# Exploring the interface between a minibinder and a DUF4442 domain-containing protein

The target, a DUF4442 domain-containing protein, has this sequence: MTKSNRLSKLVKATARLPQGIRTALLSKTFGRIVPMVGSARIRYEQVSHDQVIVSMANHKAIQNHIGQVHACAMALLAETATGFVTAMNVPDSAIVLIKSIKIDYKRPTKGAMRAVATLTPEQQQLMQNREKGETLVQVSVTDESGEEPIQCEMLWAWITKSQLSNKTKA

The starting design is a 71-residue minibinder: SESYFARREKKATESYRDTRKELIEFFDAKIKENPDNAENIRKAKKEVLRYLYALFQFFLELIREEEKASQ

In silico complex, binder last:
Amino acid sequence: MTKSNRLSKLVKATARLPQGIRTALLSKTFGRIVPMVGSARIRYEQVSHDQVIVSMANHKAIQNHIGQVHACAMALLAETATGFVTAMNVPDSAIVLIKSIKIDYKRPTKGAMRAVATLTPEQQQLMQNREKGETLVQVSVTDESGEEPIQCEMLWAWITKSQLSNKTKA
Amino acid sequence: SESYFARREKKATESYRDTRKELIEFFDAKIKENPDNAENIRKAKKEVLRYLYALFQFFLELIREEEKASQ
């Protein structure tokens, strides 16, 4: 049984909107809340408890010196997808923190990019039923060639807000 | 610090205001361009603005909770 949190309740409520309007609303909102995501013009194409799909056009602000998607923009795209699907599941008492990012850059990119983050039912239950934890969140990143120019390990953690306060006191 | 969280709240409020303005302008242009469908577009505008408000209120709540936890 999937437990809702405040974020997931709001996000699921927007499913009443036509998909294009929903994507625009979520992308504008979260791009303003997280300025780096906004600057990259990352779009939230699909958001659910088990899957988040984001996309990013190859526009000048995120290009490297030869006009391809910058290595760090690719990392941002994957981190955005995996972080959001994690945030959709953890308890409201928790905060979500990226613990480690490991990326293999396999080949040059072609065009726009898409990241698909997924959670197994077991991962969803782990997040929803424990006040703290960590897990590797699966993400597949593709470009317009249809290939995967990068492979990622995104290790996400969640801890209680009180535990964060205790760490700053130490 | 107080100034850190105050700046985050101010920035969130400014972001809400700017986003709201952009969405209003978008929908009002669509209404003007589509007079035969204007009532349906007004209903969509109302719902989108309601969701926008709720999303930004949620974000403001998070900022305030982080401030309380830091004390």
């Amino acid at each position: 049984m999937t437990k809702s949190n405040r974020l997931s309740k709001l996000v699921k409520a927007t499913a009443r909107l036509p998909q294009g309007i929903r994507t625009a609303l979520l992308s504008k909102t979260f791009g303003r809340i997280v300025p780096m995501v906004g600057s990259a013009r990352i779009r939230y194409e699909q958001v659910s408890h088990d899957q988040v799909i984001v996309s990013m056009a190859n526009h000048k602000a995120i290009q490297n010196h030869i006009g391809q998607v910058h290595a760090c923009a690719m990392a941002l795209l994957a981190e955005t997808a995996t972080g959001f699907v994690t945030a959709m599941n953890v308890p409201d008492s928790a905060i979500v923190l990226i613990k480690s990012i490991k990326i293999d850059y396999k080949r040059p990119t072609k065009g726009a990019m898409r990241a698909v983050a997924t959670l197994t039912p077991e991962q969803q239950q782990l997040m929803q039923n424990r006040e703290k934890g960590e897990t590797l969140v699966q993400v597949s990143v593709t470009d317009e060639s249809g290939e995967e120019p990068i492979q990622c390990e995104m290790l996400w953690a969640w801890i209680t807000k009180s535990q964060l306060s205790n760490k700053t006191k130490a | 610090s107080e100034s850190y969280f105050a700046r985050r709240e101010k920035k969130a409020t400014e972001s809400y205001r700017d986003t709201r303005k952009e969405l209003i302008e978008f929908f009002d242009a669509k209404i003007k361009e589509n007079p035969d469908n204007a009532e349906n577009i007004r209903k969509a505008k109302k719902e989108v603005l309601r969701y926008l408000y709720a999303l930004f209120q949620f974000f403001l709540e998070l900022i305030r909770e982080e401030e309380k936890a830091s004390q």

The site is largely helical, with a mostly nonpolar stretch formed by the target's Leu7, Leu10, Leu17, Leu25, Thr29 and Ile33. The binder covers it with helix 2, using Val48, Tyr51, Leu52, Leu55, Phe56, Phe58 and Phe59. Around this core, positive charges on the target form salt bridges with the binder's glutamates: Lys28 and Arg32 with Glu22 of helix 1, Arg16 with Glu47, Arg6 with Glu61 and Glu65, and Lys161 with Glu65.

Both the structures and the changes in binding are computer predictions, not laboratory measurements. All substitutions are in the binder, and each mutant is built from and compared with the best design so far.

## Around the target's Arg32 and Ile33

The first mutant has isoleucine in place of Thr19, which hydrogen-bonds to the target's Arg32, and leucine in place of Phe59, which rests against the target's Ile33. Predicted binding is weaker. Ile19 only grazes Arg32, Leu59 still meets Ile33, and the binder's Tyr51 loses its hydrogen bond to the backbone of target Ala13. Losing either the threonine hydroxyl or the phenylalanine ring could be responsible, and the pair is dropped.

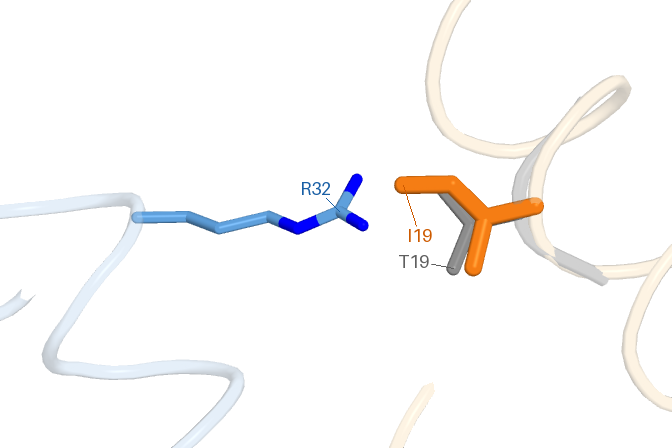
Isoleucine (orange) in place of Thr19 (gray) near target Arg32 (blue), with the old binder laid onto the new pose. Here and below, any dashes link polar atoms that lie close in one sampled model; only those that persist from model to model count as bonds in the text.

Next come glutamine in place of Tyr51, which lies across target Ala13, Thr14, Leu17 and Leu25, and tyrosine in place of Phe59, beside target Ile33. Predicted binding is about the same, so the starting design stays. Gln51 reaches only Ala13 and Leu17, while Tyr59 keeps Ile33 and hydrogen-bonds to the backbone of target Arg32. A gain at one position may offset a loss at the other.

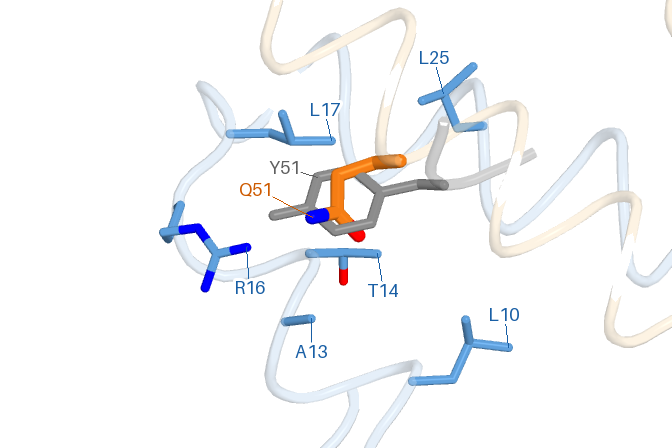
Glutamine in place of Tyr51, with target Leu10, Ala13, Thr14, Arg16, Leu17 and Leu25.

## Helix 1 and the face of helix 2

Tyrosine goes in place of Phe26, a helix 1 residue with no lasting target contact. The substitution is predicted to be harmless, but offers no gain and is not kept. Tyr26 also stays clear of the target, which probably explains why its added hydroxyl matters little.

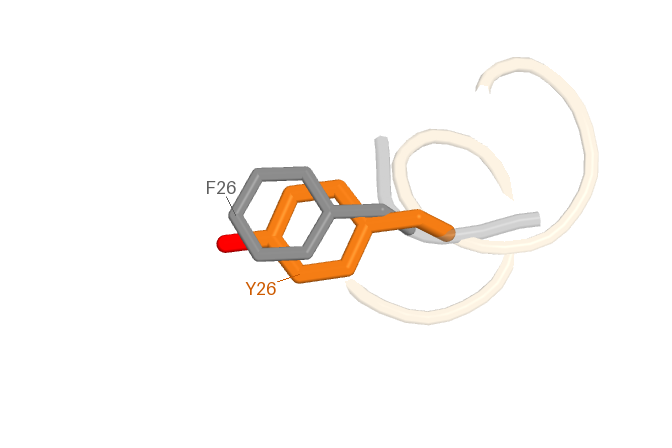
Tyrosine in place of Phe26, with no target residue near enough to draw.

On helix 2, a mutant combines leucine in place of Glu47, the partner of target Arg16, with tyrosine in place of Phe56, which sits on target Thr29 and Ile33. The pair is predicted to impair binding and is set aside. Leu47 touches the target's Arg16 and Leu17 but cannot form a salt bridge, and Tyr56 makes no consistent contact. The missing charge may matter, or a hydroxyl may suit the phenylalanine's largely nonpolar patch poorly.

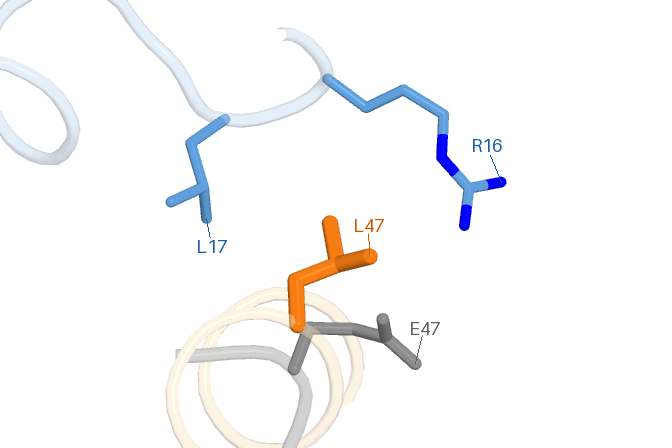
Leucine in place of Glu47, beside target Arg16 and Leu17.

Isoleucine in place of Leu23 reshapes a side chain that just brushes the target's Leu25. Predicted binding weakens, and the starting design remains the best so far. Ile23 makes the same glancing contact, so the contacts do not explain the result.

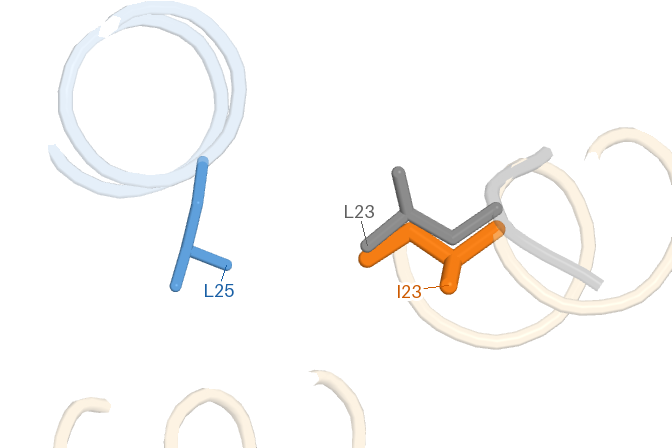
Isoleucine in place of Leu23, near target Leu25.

## The rim of the site

Isoleucine in place of Thr19 now comes with aspartate in place of Glu47. The old residues make a hydrogen bond to target Arg32 and a salt bridge to target Arg16, respectively. This combination is predicted to improve binding and becomes the best design so far.

Ile19 lies against the target's Lys28 and Arg32, whose long side chains offer nonpolar surface beneath their charged tips. Arg32 also gains a contact with the binder's Ser15 and a salt bridge with its Asp18, while Asp47 only skims target Leu17. The rearrangement around Arg32 is a plausible cause, though neither substitution is tested alone.

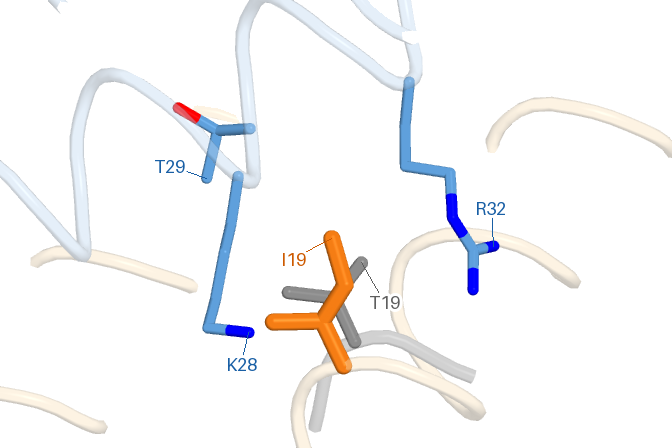
Isoleucine in place of Thr19, with target Lys28, Thr29 and Arg32.

With Ile19 and Asp47 carried forward, alanine goes in place of Asp18, the salt-bridge partner of target Arg32. The substitution is predicted to be harmful, so Asp18 stays. Ala18 has no lasting hold on the target, although the binder's Ser15 now hydrogen-bonds to Arg32. That neutral partner apparently cannot make up for the lost charge pair.

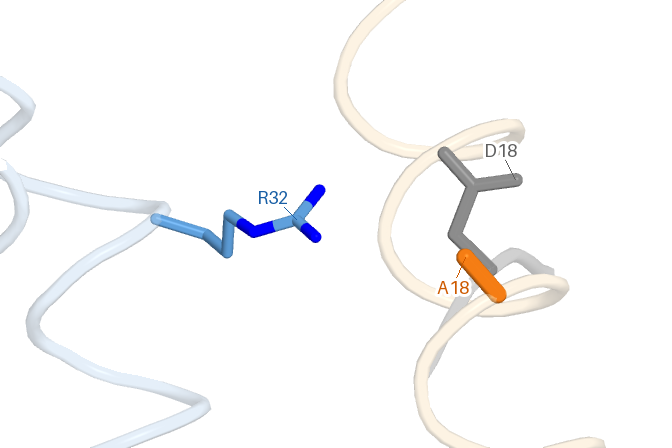
Alanine in place of Asp18, near target Arg32.

Another mutant places aspartate at Ala44, a helix 2 residue without a stable target contact. Predicted binding is stronger, and Asp44 joins Ile19 and Asp47 in the best design so far. The longer side chain reaches the target's Pro18 and Ile21. Meanwhile, binder Phe27 gains contact with Ile21, and binder Tyr51 with target Arg16. Asp44 forms no salt bridge, so the benefit may come from extending the contact surface.

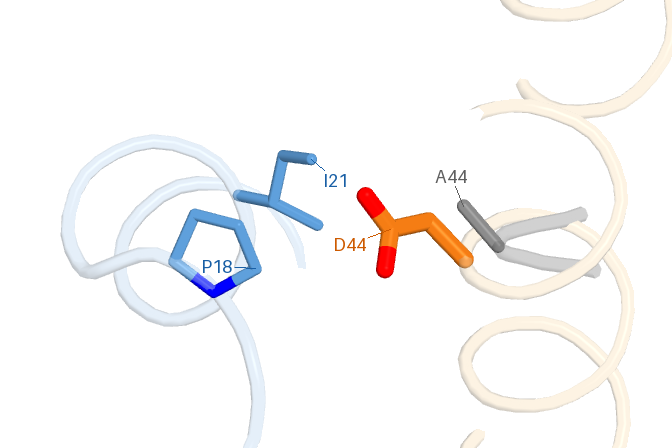
Aspartate in place of Ala44, with target Pro18 and Ile21.

## Near the target's Leu10 and along helix 1

Valine in place of Ala54 enlarges a residue in light contact with target Leu10. Predicted binding is far weaker, and the mutant is discarded. It has no reliable placement on the target, so no new contacts can be read. Valine is bulkier and less suited to a helix than alanine, and either property might disturb helix 2.

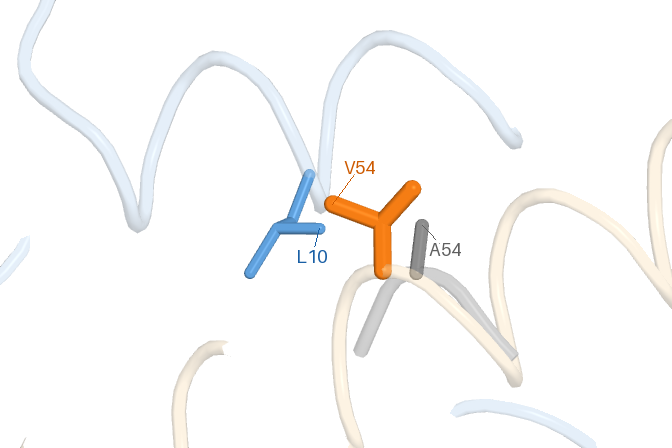
Valine in place of Ala54, with target Leu10.

Leucine in place of Ser15, which touches target Arg32, is paired with tyrosine in place of Phe26, away from the interface. Together they are predicted to impair binding, and neither is kept. The binder sits differently, with Leu15 on target Arg16 and Leu17, and Tyr26 among target Arg6, Leu7, Leu10, Phe30 and Ile33. Helix 1 thus takes over surface that helix 2 covered, perhaps because the leucine creates a competing nonpolar face.

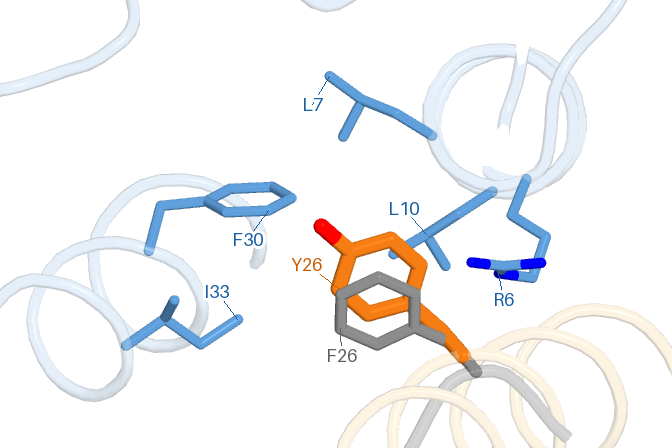
Tyrosine in place of Phe26 among target Arg6, Leu7, Leu10, Phe30 and Ile33, with the old binder laid onto the new pose.

Leucine in place of Ser15 is also tried with valine in place of Ala54, altering neighbours of target Arg32 and Leu10. Predicted binding is weaker, leaving the best design unchanged. The binder again shifts, bringing Leu15 to target Arg16 and Leu17, while Val54 has no regular contact. Both shifted mutants share Leu15, which suggests, without isolating it, that this residue encourages the move.

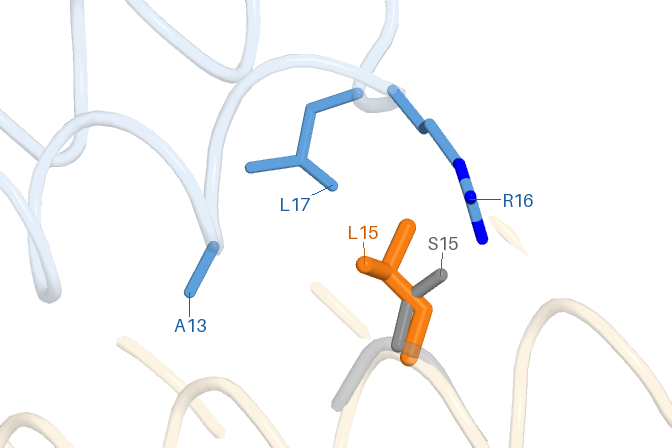
Leucine in place of Ser15 near target Ala13, Arg16 and Leu17, with the old binder laid onto the new pose.

## The C-terminal stretch of helix 2

Leucine in place of Phe59, the ring against target Ile33, is now tested alone. It is predicted to impair binding severely, so Phe59 is retained. Leu59 still touches Ile33, and the contacts alone do not explain so large a loss. A broad aromatic ring may fit better here, since both mutants with leucine fare worse and the one with tyrosine holds level.

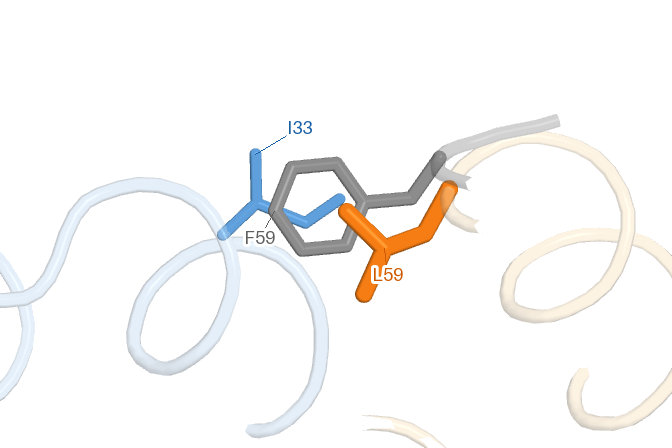
Leucine in place of Phe59, beside target Ile33.

Valine in place of Ala54, close to target Leu10, is combined with alanine in place of Ser70, which has no lasting target contact. The pair is predicted to be very harmful and is not adopted. No dependable bound arrangement emerges. Val54 alone behaves the same way and is probably enough to account for this.

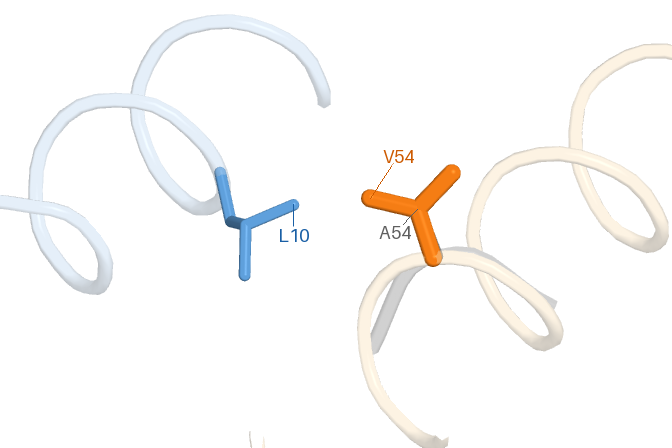
Valine in place of Ala54, shown with target Leu10.

Tyrosine in place of Phe26, off the interface, is joined by asparagine in place of Leu62, which lightly touches target Arg6 and Lys161. Predicted binding is much weaker, and the mutant, which cannot be placed with confidence, is dropped. Tyr26 alone is tolerated in the starting design, so suspicion falls on the polar, helix-disfavoring asparagine, though it is never tested separately.

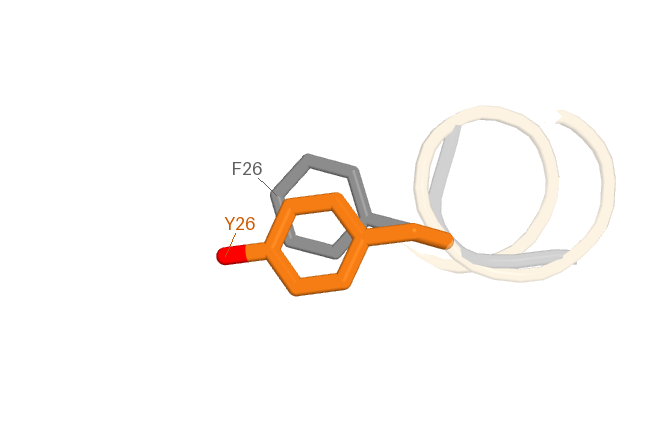
Tyrosine in place of Phe26, with the mutant laid onto the earlier design's pose and no target residue near enough to draw.

Tyrosine in place of Phe26, clear of the target, is also paired with valine in place of Ala54, at the edge of target Leu10. This mutant is predicted to impair binding greatly and is not kept. Its position on the target is uncertain, and the valine is again the likely cause.

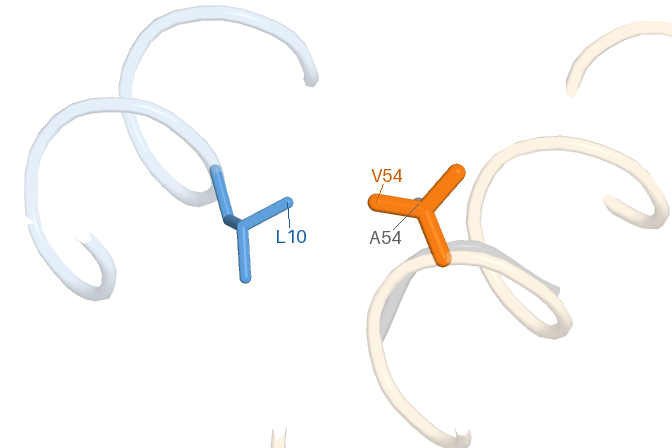
Valine in place of Ala54, near target Leu10.

## The whole interface

The best design overall carries Ile19, Asp44 and Asp47. Its interface is modelled with confidence, and its predicted binding is stronger than that of the starting design.

Its sequence is: SESYFARREKKATESYRDIRKELIEFFDAKIKENPDNAENIRKDKKDVLRYLYALFQFFLELIREEEKASQ

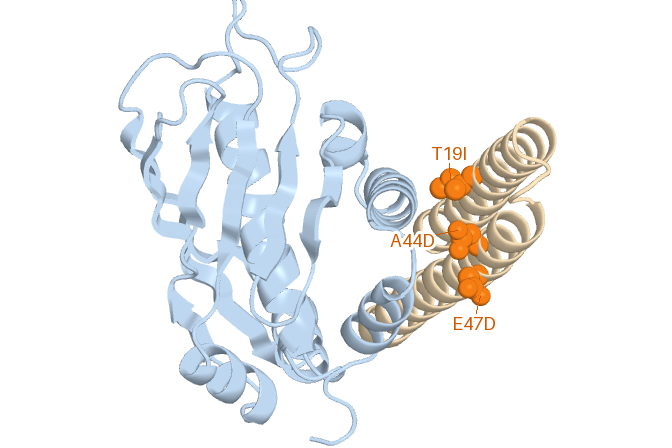
The final complex, with the target pale blue, the binder pale orange and the side chains that differ from the start as orange spheres.

The predictions favor a nonpolar, aromatic-rich face on helix 2. The binder's Val48, Tyr51, Leu52, Leu55, Phe56, Phe58 and Phe59 carry this core, although several are never varied. The case for keeping a ring is clearest at position 59, against target Ile33.

At the rim, they favor acidic side chains facing the target's positive charges: binder Asp18 with Arg32, Glu22 with Lys28, Glu61 and Glu65 with Arg6, and Glu65 with Lys161. In the final complex, Asp47 also pairs with target Arg16. Nonpolar Ile19 against target Lys28 and Arg32 is favored together with Asp47, and Asp44 extends the interface to target Pro18 and Ile21.

The predictions argue against removing the binder's charge at position 18, and against isoleucine at 23, valine at 54 or leucine at 59. Leucine at 15, asparagine at 62, and leucine at 47 with tyrosine at 56 are suspect, though only from combined substitutions. Even residues that scarcely meet the target deserve care, above all the small alanine at position 54.